Client: An arginine stands out among the mostly small or greasy residues at this site on a Myxococcales bacterium porin.

The target is: MTIAGVASGSGTDIPADNWRPTADVGYAVSMGEMRGKINTATVQLKLEYANDVRSSAGTIAIGNTISANGMLDPTTTTDISTLRAYRFWRPVWNIIGDGTNLACCAVGGAVAVFKA

The starting 94-residue minibinder is: GKIKYAVPYDKPIPEELLEKLSEKDRKELVRDHKYLSDVKYMPESEEERERIVKELFNATPEERRKLRKKRNKKHRKIMKKRGYSPEEIKDLLD

Backbone model:
Amino acid sequence: MTIAGVASGSGTDIPADNWRPTADVGYAVSMGEMRGKINTATVQLKLEYANDVRSSAGTIAIGNTISANGMLDPTTTTDISTLRAYRFWRPVWNIIGDGTNLACCAVGGAVAVFKA
Amino acid sequence: GKIKYAVPYDKPIPEELLEKLSEKDRKELVRDHKYLSDVKYMPESEEERERIVKELFNATPEERRKLRKKRNKKHRKIMKKRGYSPEEIKDLLD
């Protein structure tokens, strides 16, 4: 997807896919690519979790930030066993900027989850 | 932050967004967005996306390089059929 807007240094979470019911999860990995970086646009894949999809309970960052055009391979695992306490999860893109200039890029990627 | 746009690969970039960009940035973003759409960079199915990520995660560095070369061959074939210039193909895949 192409993501654009004025983003802060702490970032803004944008849904990457629909909510999923939580299963027996243990860890996750992510793969992501940025293209067409404009200004200070930086992105990271995260998992968002909730018991009610209208009331987010939190997020877990999955993998490294992508601060330049290119791809990050899925080499790092993240413990996501905390998600078992919540009914739903979804992948999100966190887009990070400088708070002033339009942050814009085209991104592709996914999060894979594994049971313990 | 104020994120106004989240445009899926299969949808055009809104003209309102393009008007906020320099001509150079507009051309590059449109090119990259079109490329991701044309090659279907990520499958529509979450199961297929997860399978691809798992395959890459379990691969050795050499296996990842071979998978990436195979992907690039597939993308070049699509891009040639879609009328990309040799320069565009080099810029997008290198």

Consultant: That is the target's Arg35, beside the binder's second helix. The binder's first strand also pairs with the target's, and its third helix covers a hydrophobic patch. All structures and binding effects here are computed estimates that only experiments could confirm.

Client: Taking the starting binder as the parent sequence, would Y35Q with R64Y strengthen its grip?

Consultant: No, the predicted grip weakens. Gln35 hydrogen-bonds to target Arg35, where tyrosine rested. Binder Arg64 lay against the target's oppositely charged Asp73, whereas Tyr64 only grazes target Asp17, and the pose shifts.

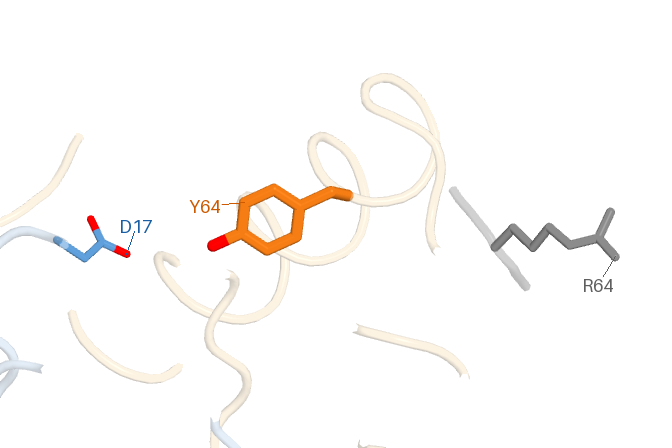
R64Y near target Asp17, with the old side chain gray, the new one orange and target residues blue. Throughout, dashed lines are the polar contacts of just the one model drawn; the text follows the consensus of the predictions, so the two can differ.

Client: I'm curious whether K20Q with L56F leaves the target bound more firmly.

Consultant: Yes, more firmly by prediction, so this becomes the parent sequence. Gln20 largely withdraws from target Leu102, while Phe56 keeps leucine's contacts with target Met31 and Pro74. A ring may suit that greasy surface, but neither replacement can be credited alone.

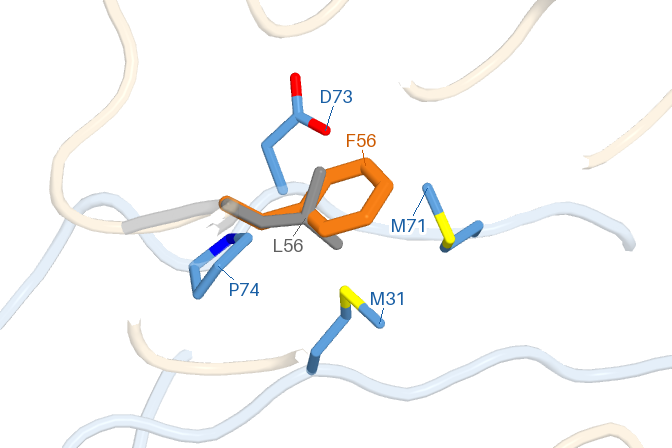
L56F with target Met31, Met71, Asp73 and Pro74.

Client: Does the D32F, K54Q variant retain less affinity than this parent sequence?

Consultant: Yes, it is predicted to retain less. Phe32 lies against target Arg35 and Gly36 but cannot make aspartate's hydrogen bond to the Gly36 backbone. Gln54 keeps target Phe114 and loses Ala112.

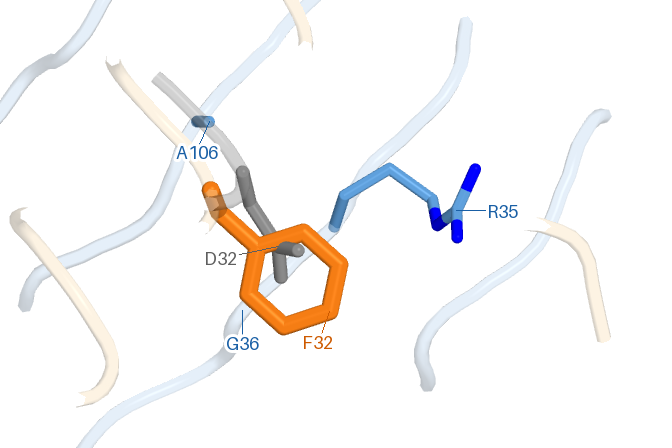
D32F with target Arg35, Gly36 and Ala106.

Client: Would D32R with V53H strengthen the grip?

Consultant: No, the modelled grip weakens greatly. Binder Val53 nestled among target Val29, Met31, Pro74, Ala110 and Ala112. Histidine, probably too bulky and polar there, reaches only Gly109 and Ala110. Binder Arg32 loses aspartate's hydrogen bond, and the pose moves.

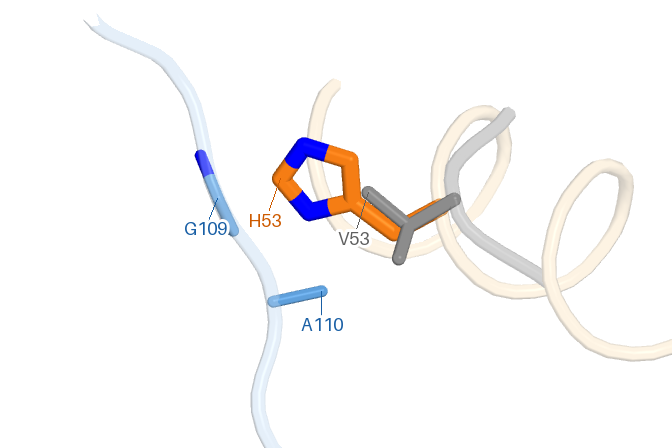
V53H with target Gly109 and Ala110.

Client: Is the target held more firmly with D32G and M42E?

Consultant: Yes, more firmly in the predictions, making this the parent sequence. Gly32 only brushes target Arg35, Gly36 and Ala106, and Glu42 gives up methionine's contacts with target Gly109 and Ala110. Binder Glu28 gains target Ile38, but the contacts hardly explain the improvement.

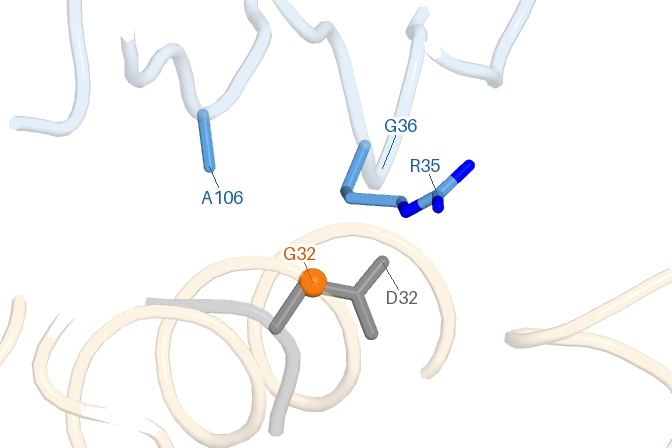
D32G with target Arg35, Gly36 and Ala106.

Client: Does the D91E variant retain less affinity?

Consultant: No, its predicted affinity is about the same, and the parent sequence stays. Neither acid, in the binder's last helix, steadily touches the target.

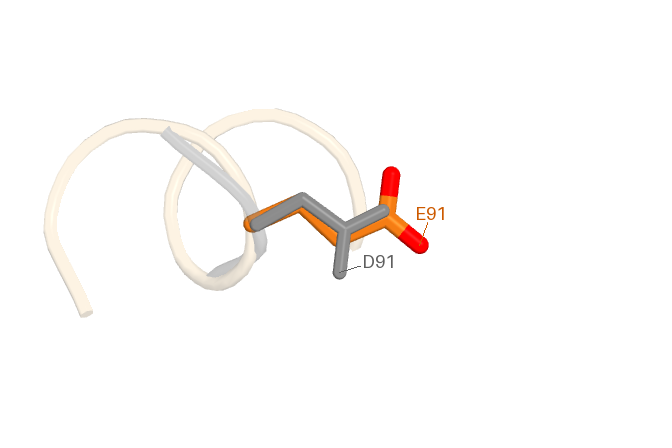
D91E, with no target residue close enough to draw.

Client: Would E42Y tighten the grip?

Consultant: No, computed binding stays roughly where it was. Like glutamate, tyrosine finds no lasting target contact here, so this step is also set aside.

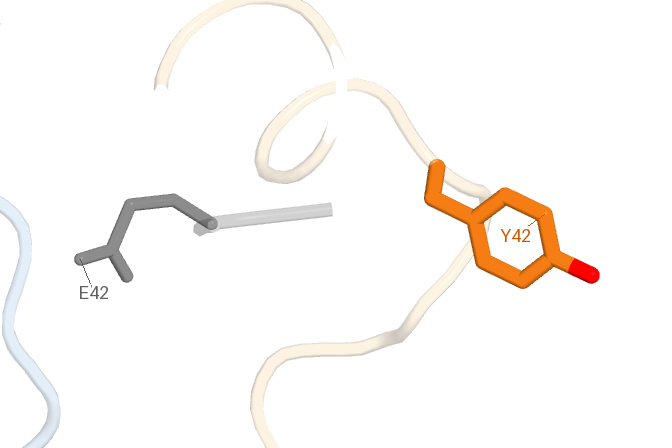
E42Y, with no target residue close enough to draw.

Client: I wonder whether E46V with F56E binds more firmly.

Consultant: No, about as firmly by prediction, so neither is kept. Val46 loses a salt bridge to target Arg20 but also removes a negative charge near target Asp17, effects that may cancel. Glu56 keeps only Pro74 of the ring's target partners, Met31, Met71 and Pro74, so the ring seems dispensable in this pairing.

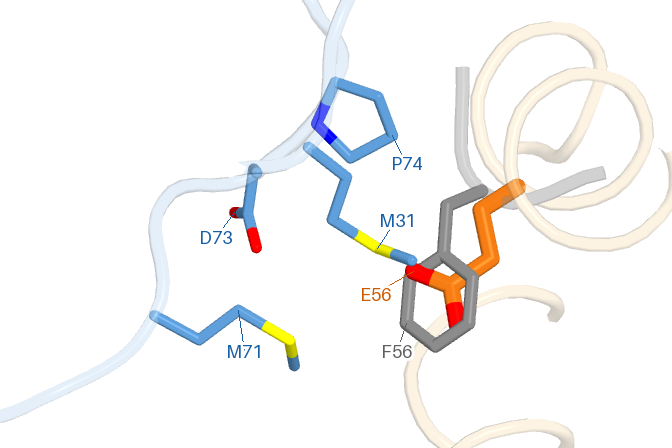
F56E with target Met31, Met71, Asp73 and Pro74.

Client: Does the L29D, F56M variant retain less affinity?

Consultant: Yes, far less is predicted. Binder Leu29 fitted against target Thr2, Ile38, Cys104 and Cys105, while aspartate keeps only Cys104. Met56 still meets target Met31 and Pro74, so the likelier cause is a charge in leucine's largely nonpolar site.

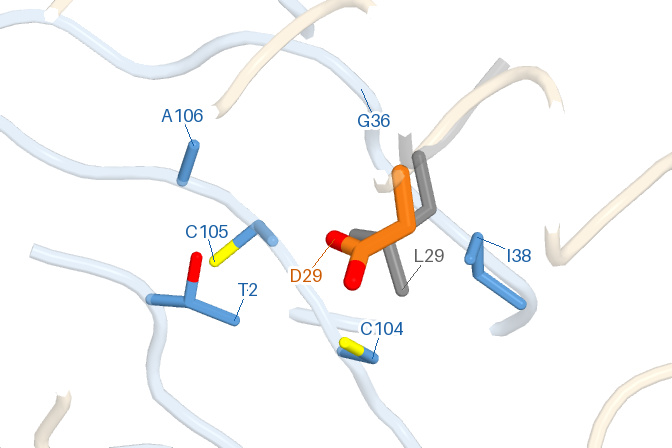
L29D with target Thr2, Gly36, Ile38, Cys104, Cys105 and Ala106.

Client: Would I3M strengthen the grip?

Consultant: No, predicted binding hardly moves, and the parent sequence stands. The binder's isoleucine touched target Ile3, Ala4, Thr12, Ile14 and Ile95. Methionine merely skims Ala4, Gly5, Val6 and Leu102, and some strand pairing is lost.

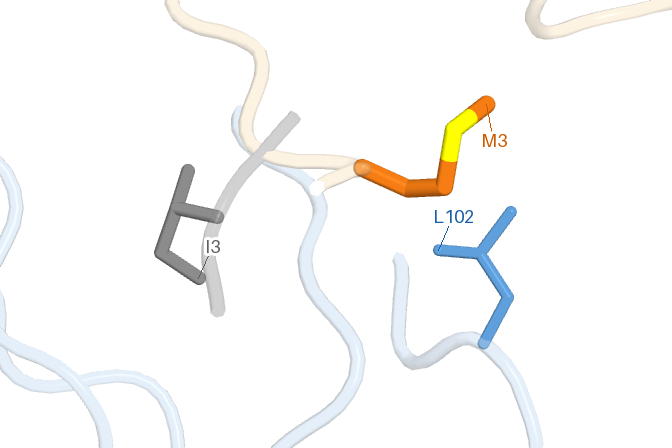
I3M with target Leu102.

Client: And is the target bound more firmly with I3Q?

Consultant: No, about as firmly in the model, so isoleucine stays. Glutamine likewise just brushes target Ala4, Gly5 and Val6, suggesting that this side chain contributes little.

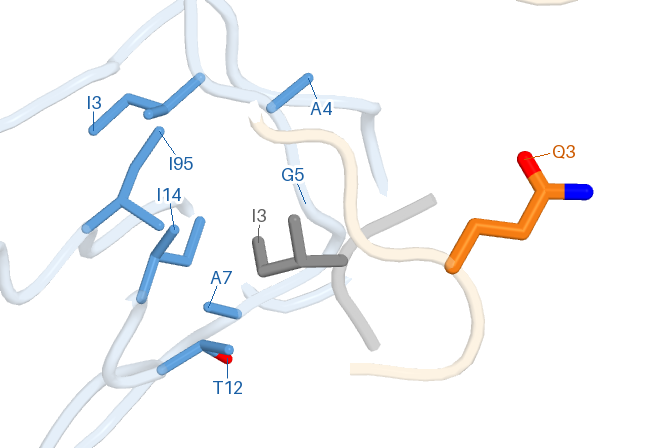
I3Q with target Ile3, Ala4, Gly5, Ala7, Thr12, Ile14 and Ile95.

Client: Does the D25Y, F56Y variant retain less affinity?

Consultant: Yes, less is expected. Tyr25 still touches target Ile38, and Tyr56 keeps target Met31, Met71 and Pro74. Some contacts of the binder's first strand disappear, but they also do in neutral steps, so the cause is unclear.

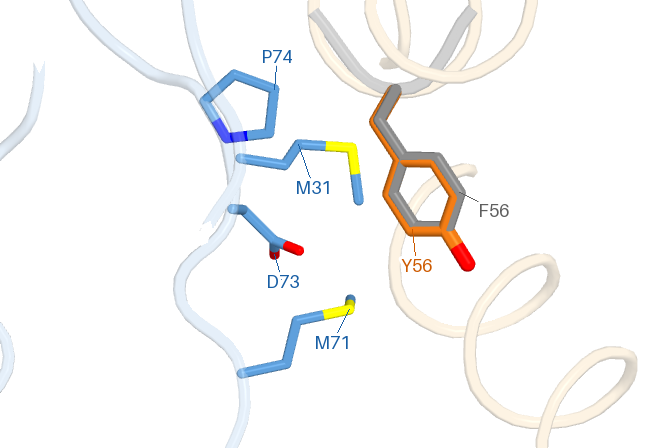
F56Y with target Met31, Met71, Asp73 and Pro74.

Client: Would L29I with Y35K strengthen the grip?

Consultant: No, the predicted grip is much weaker. Ile29 keeps leucine's contacts and adds target Gly36 and Ala106. Lys35, however, puts a positive charge beside target Arg35, where a neutral ring lay, and repulsion is a plausible cause.

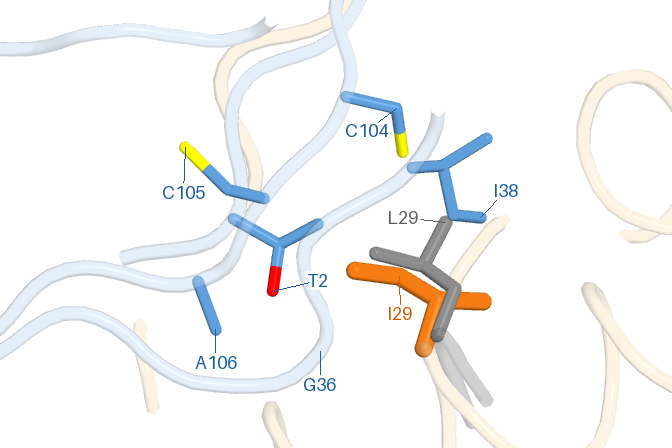
L29I with target Thr2, Gly36, Ile38, Cys104, Cys105 and Ala106.

Client: I'm curious whether L29I with Y41F binds more firmly.

Consultant: No, about as firmly by prediction, so the parent sequence is unchanged. Ile29 makes the same wider contacts, while Phe41 loses tyrosine's hold on target Glu33, Gly108 and Gly109. Isoleucine thus seems tolerated, which points to Y35K in the previous step.

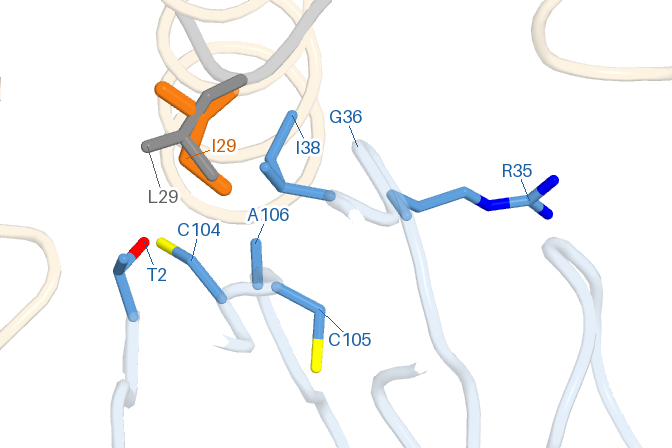
L29I with target Thr2, Arg35, Gly36, Ile38, Cys104, Cys105 and Ala106.

Client: Does the D25P, K54Q variant retain less affinity?

Consultant: Yes, much less in the predictions. Gln54 trades target Ala112 for a hydrogen bond to target Tyr27. Pro25 still meets target Ile38 but may disturb its own helix, as nearby binder Glu28 loses several contacts. Either replacement could contribute.

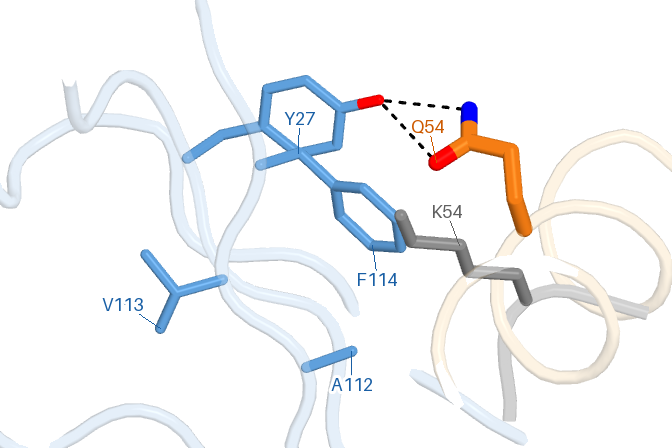
K54Q with target Tyr27, Ala112, Val113 and Phe114.

Client: Would Y5V with F57L strengthen the grip?

Consultant: No, the computed grip weakens. Val5 preserves the backbone pairing and contact with target Ala4. Leu57 keeps target Val29 and Thr75 and gains Thr76, but loses Pro74, Thr77 and Phe114, so it probably spans this patch less well than the ring.

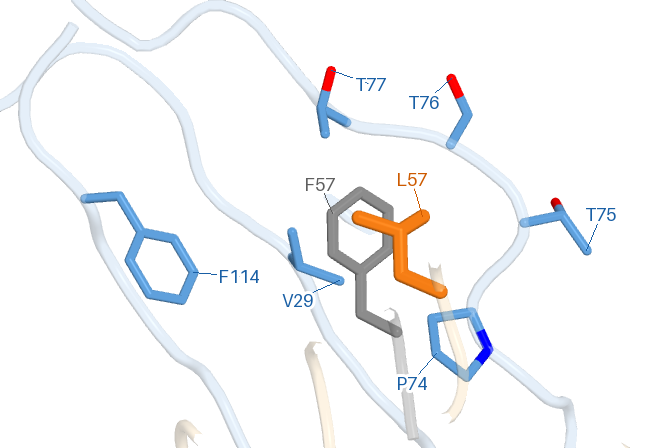
F57L with target Val29, Pro74, Thr75, Thr76, Thr77 and Phe114.

Client: Does K40F leave the target bound more firmly?

Consultant: Yes, more firmly by prediction, and it is kept. Lysine had no steady target contact, whereas Phe40 lies on target Gly108 and Gly109. Glycines leave the backbone exposed, which probably suits a flat ring. Binder Tyr41 also gains hydrogen bonds to the backbone of target Met1 and Val107.

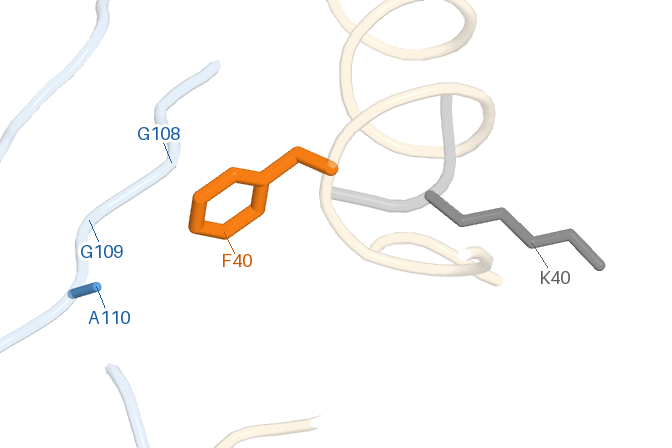
K40F with target Gly108, Gly109 and Ala110.

Client: Which design is best overall?

Consultant: That last one, carrying K20Q, D32G, K40F, M42E and L56F. It is predicted to bind far better than the start, with a confidently modelled interface.

Its sequence is: GKIKYAVPYDKPIPEELLEQLSEKDRKELVRGHKYLSDVFYEPESEEERERIVKEFFNATPEERRKLRKKRNKKHRKIMKKRGYSPEEIKDLLD

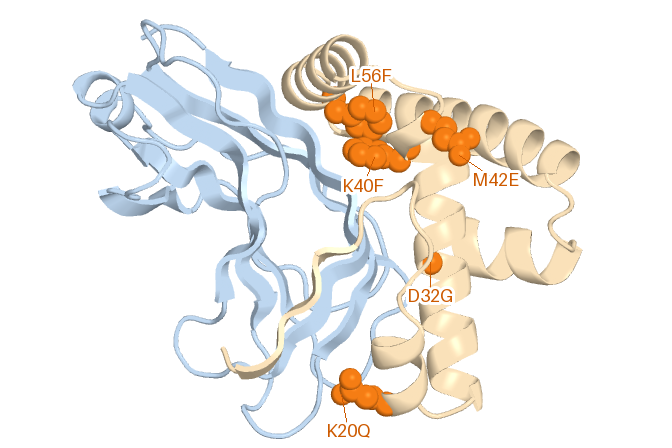
The final complex, with the target pale blue, the binder pale orange and side chains that differ from the start as orange spheres.

Client: So what does this target want from a binder?

Consultant: The predictions favor an aromatic ring at binder position 40, over target Gly108 and Gly109, the only gain traced to a single replacement. Paired replacements suggest leucine or isoleucine at 29 against target Ile38 and Cys104, a compact hydrophobic residue at 53 by target Val29 and Met31, and phenylalanine at 57 across target Pro74 and its neighbors.

The best model also pairs its first strand with target Thr2, Ala4 and Val6, sets Phe56 on target Met31, and places binder Arg64 and Arg68 by target Asp73. Binder positions 3, 42 and 91 appear tolerant.

The predictions lean against a positive charge at binder position 35 beside target Arg35, an acid at 29, histidine at 53 and proline at 25. Large residues at 32 and glutamine at 54 also appear only in weaker designs. Each of these cautions comes from paired replacements, so each remains an inference.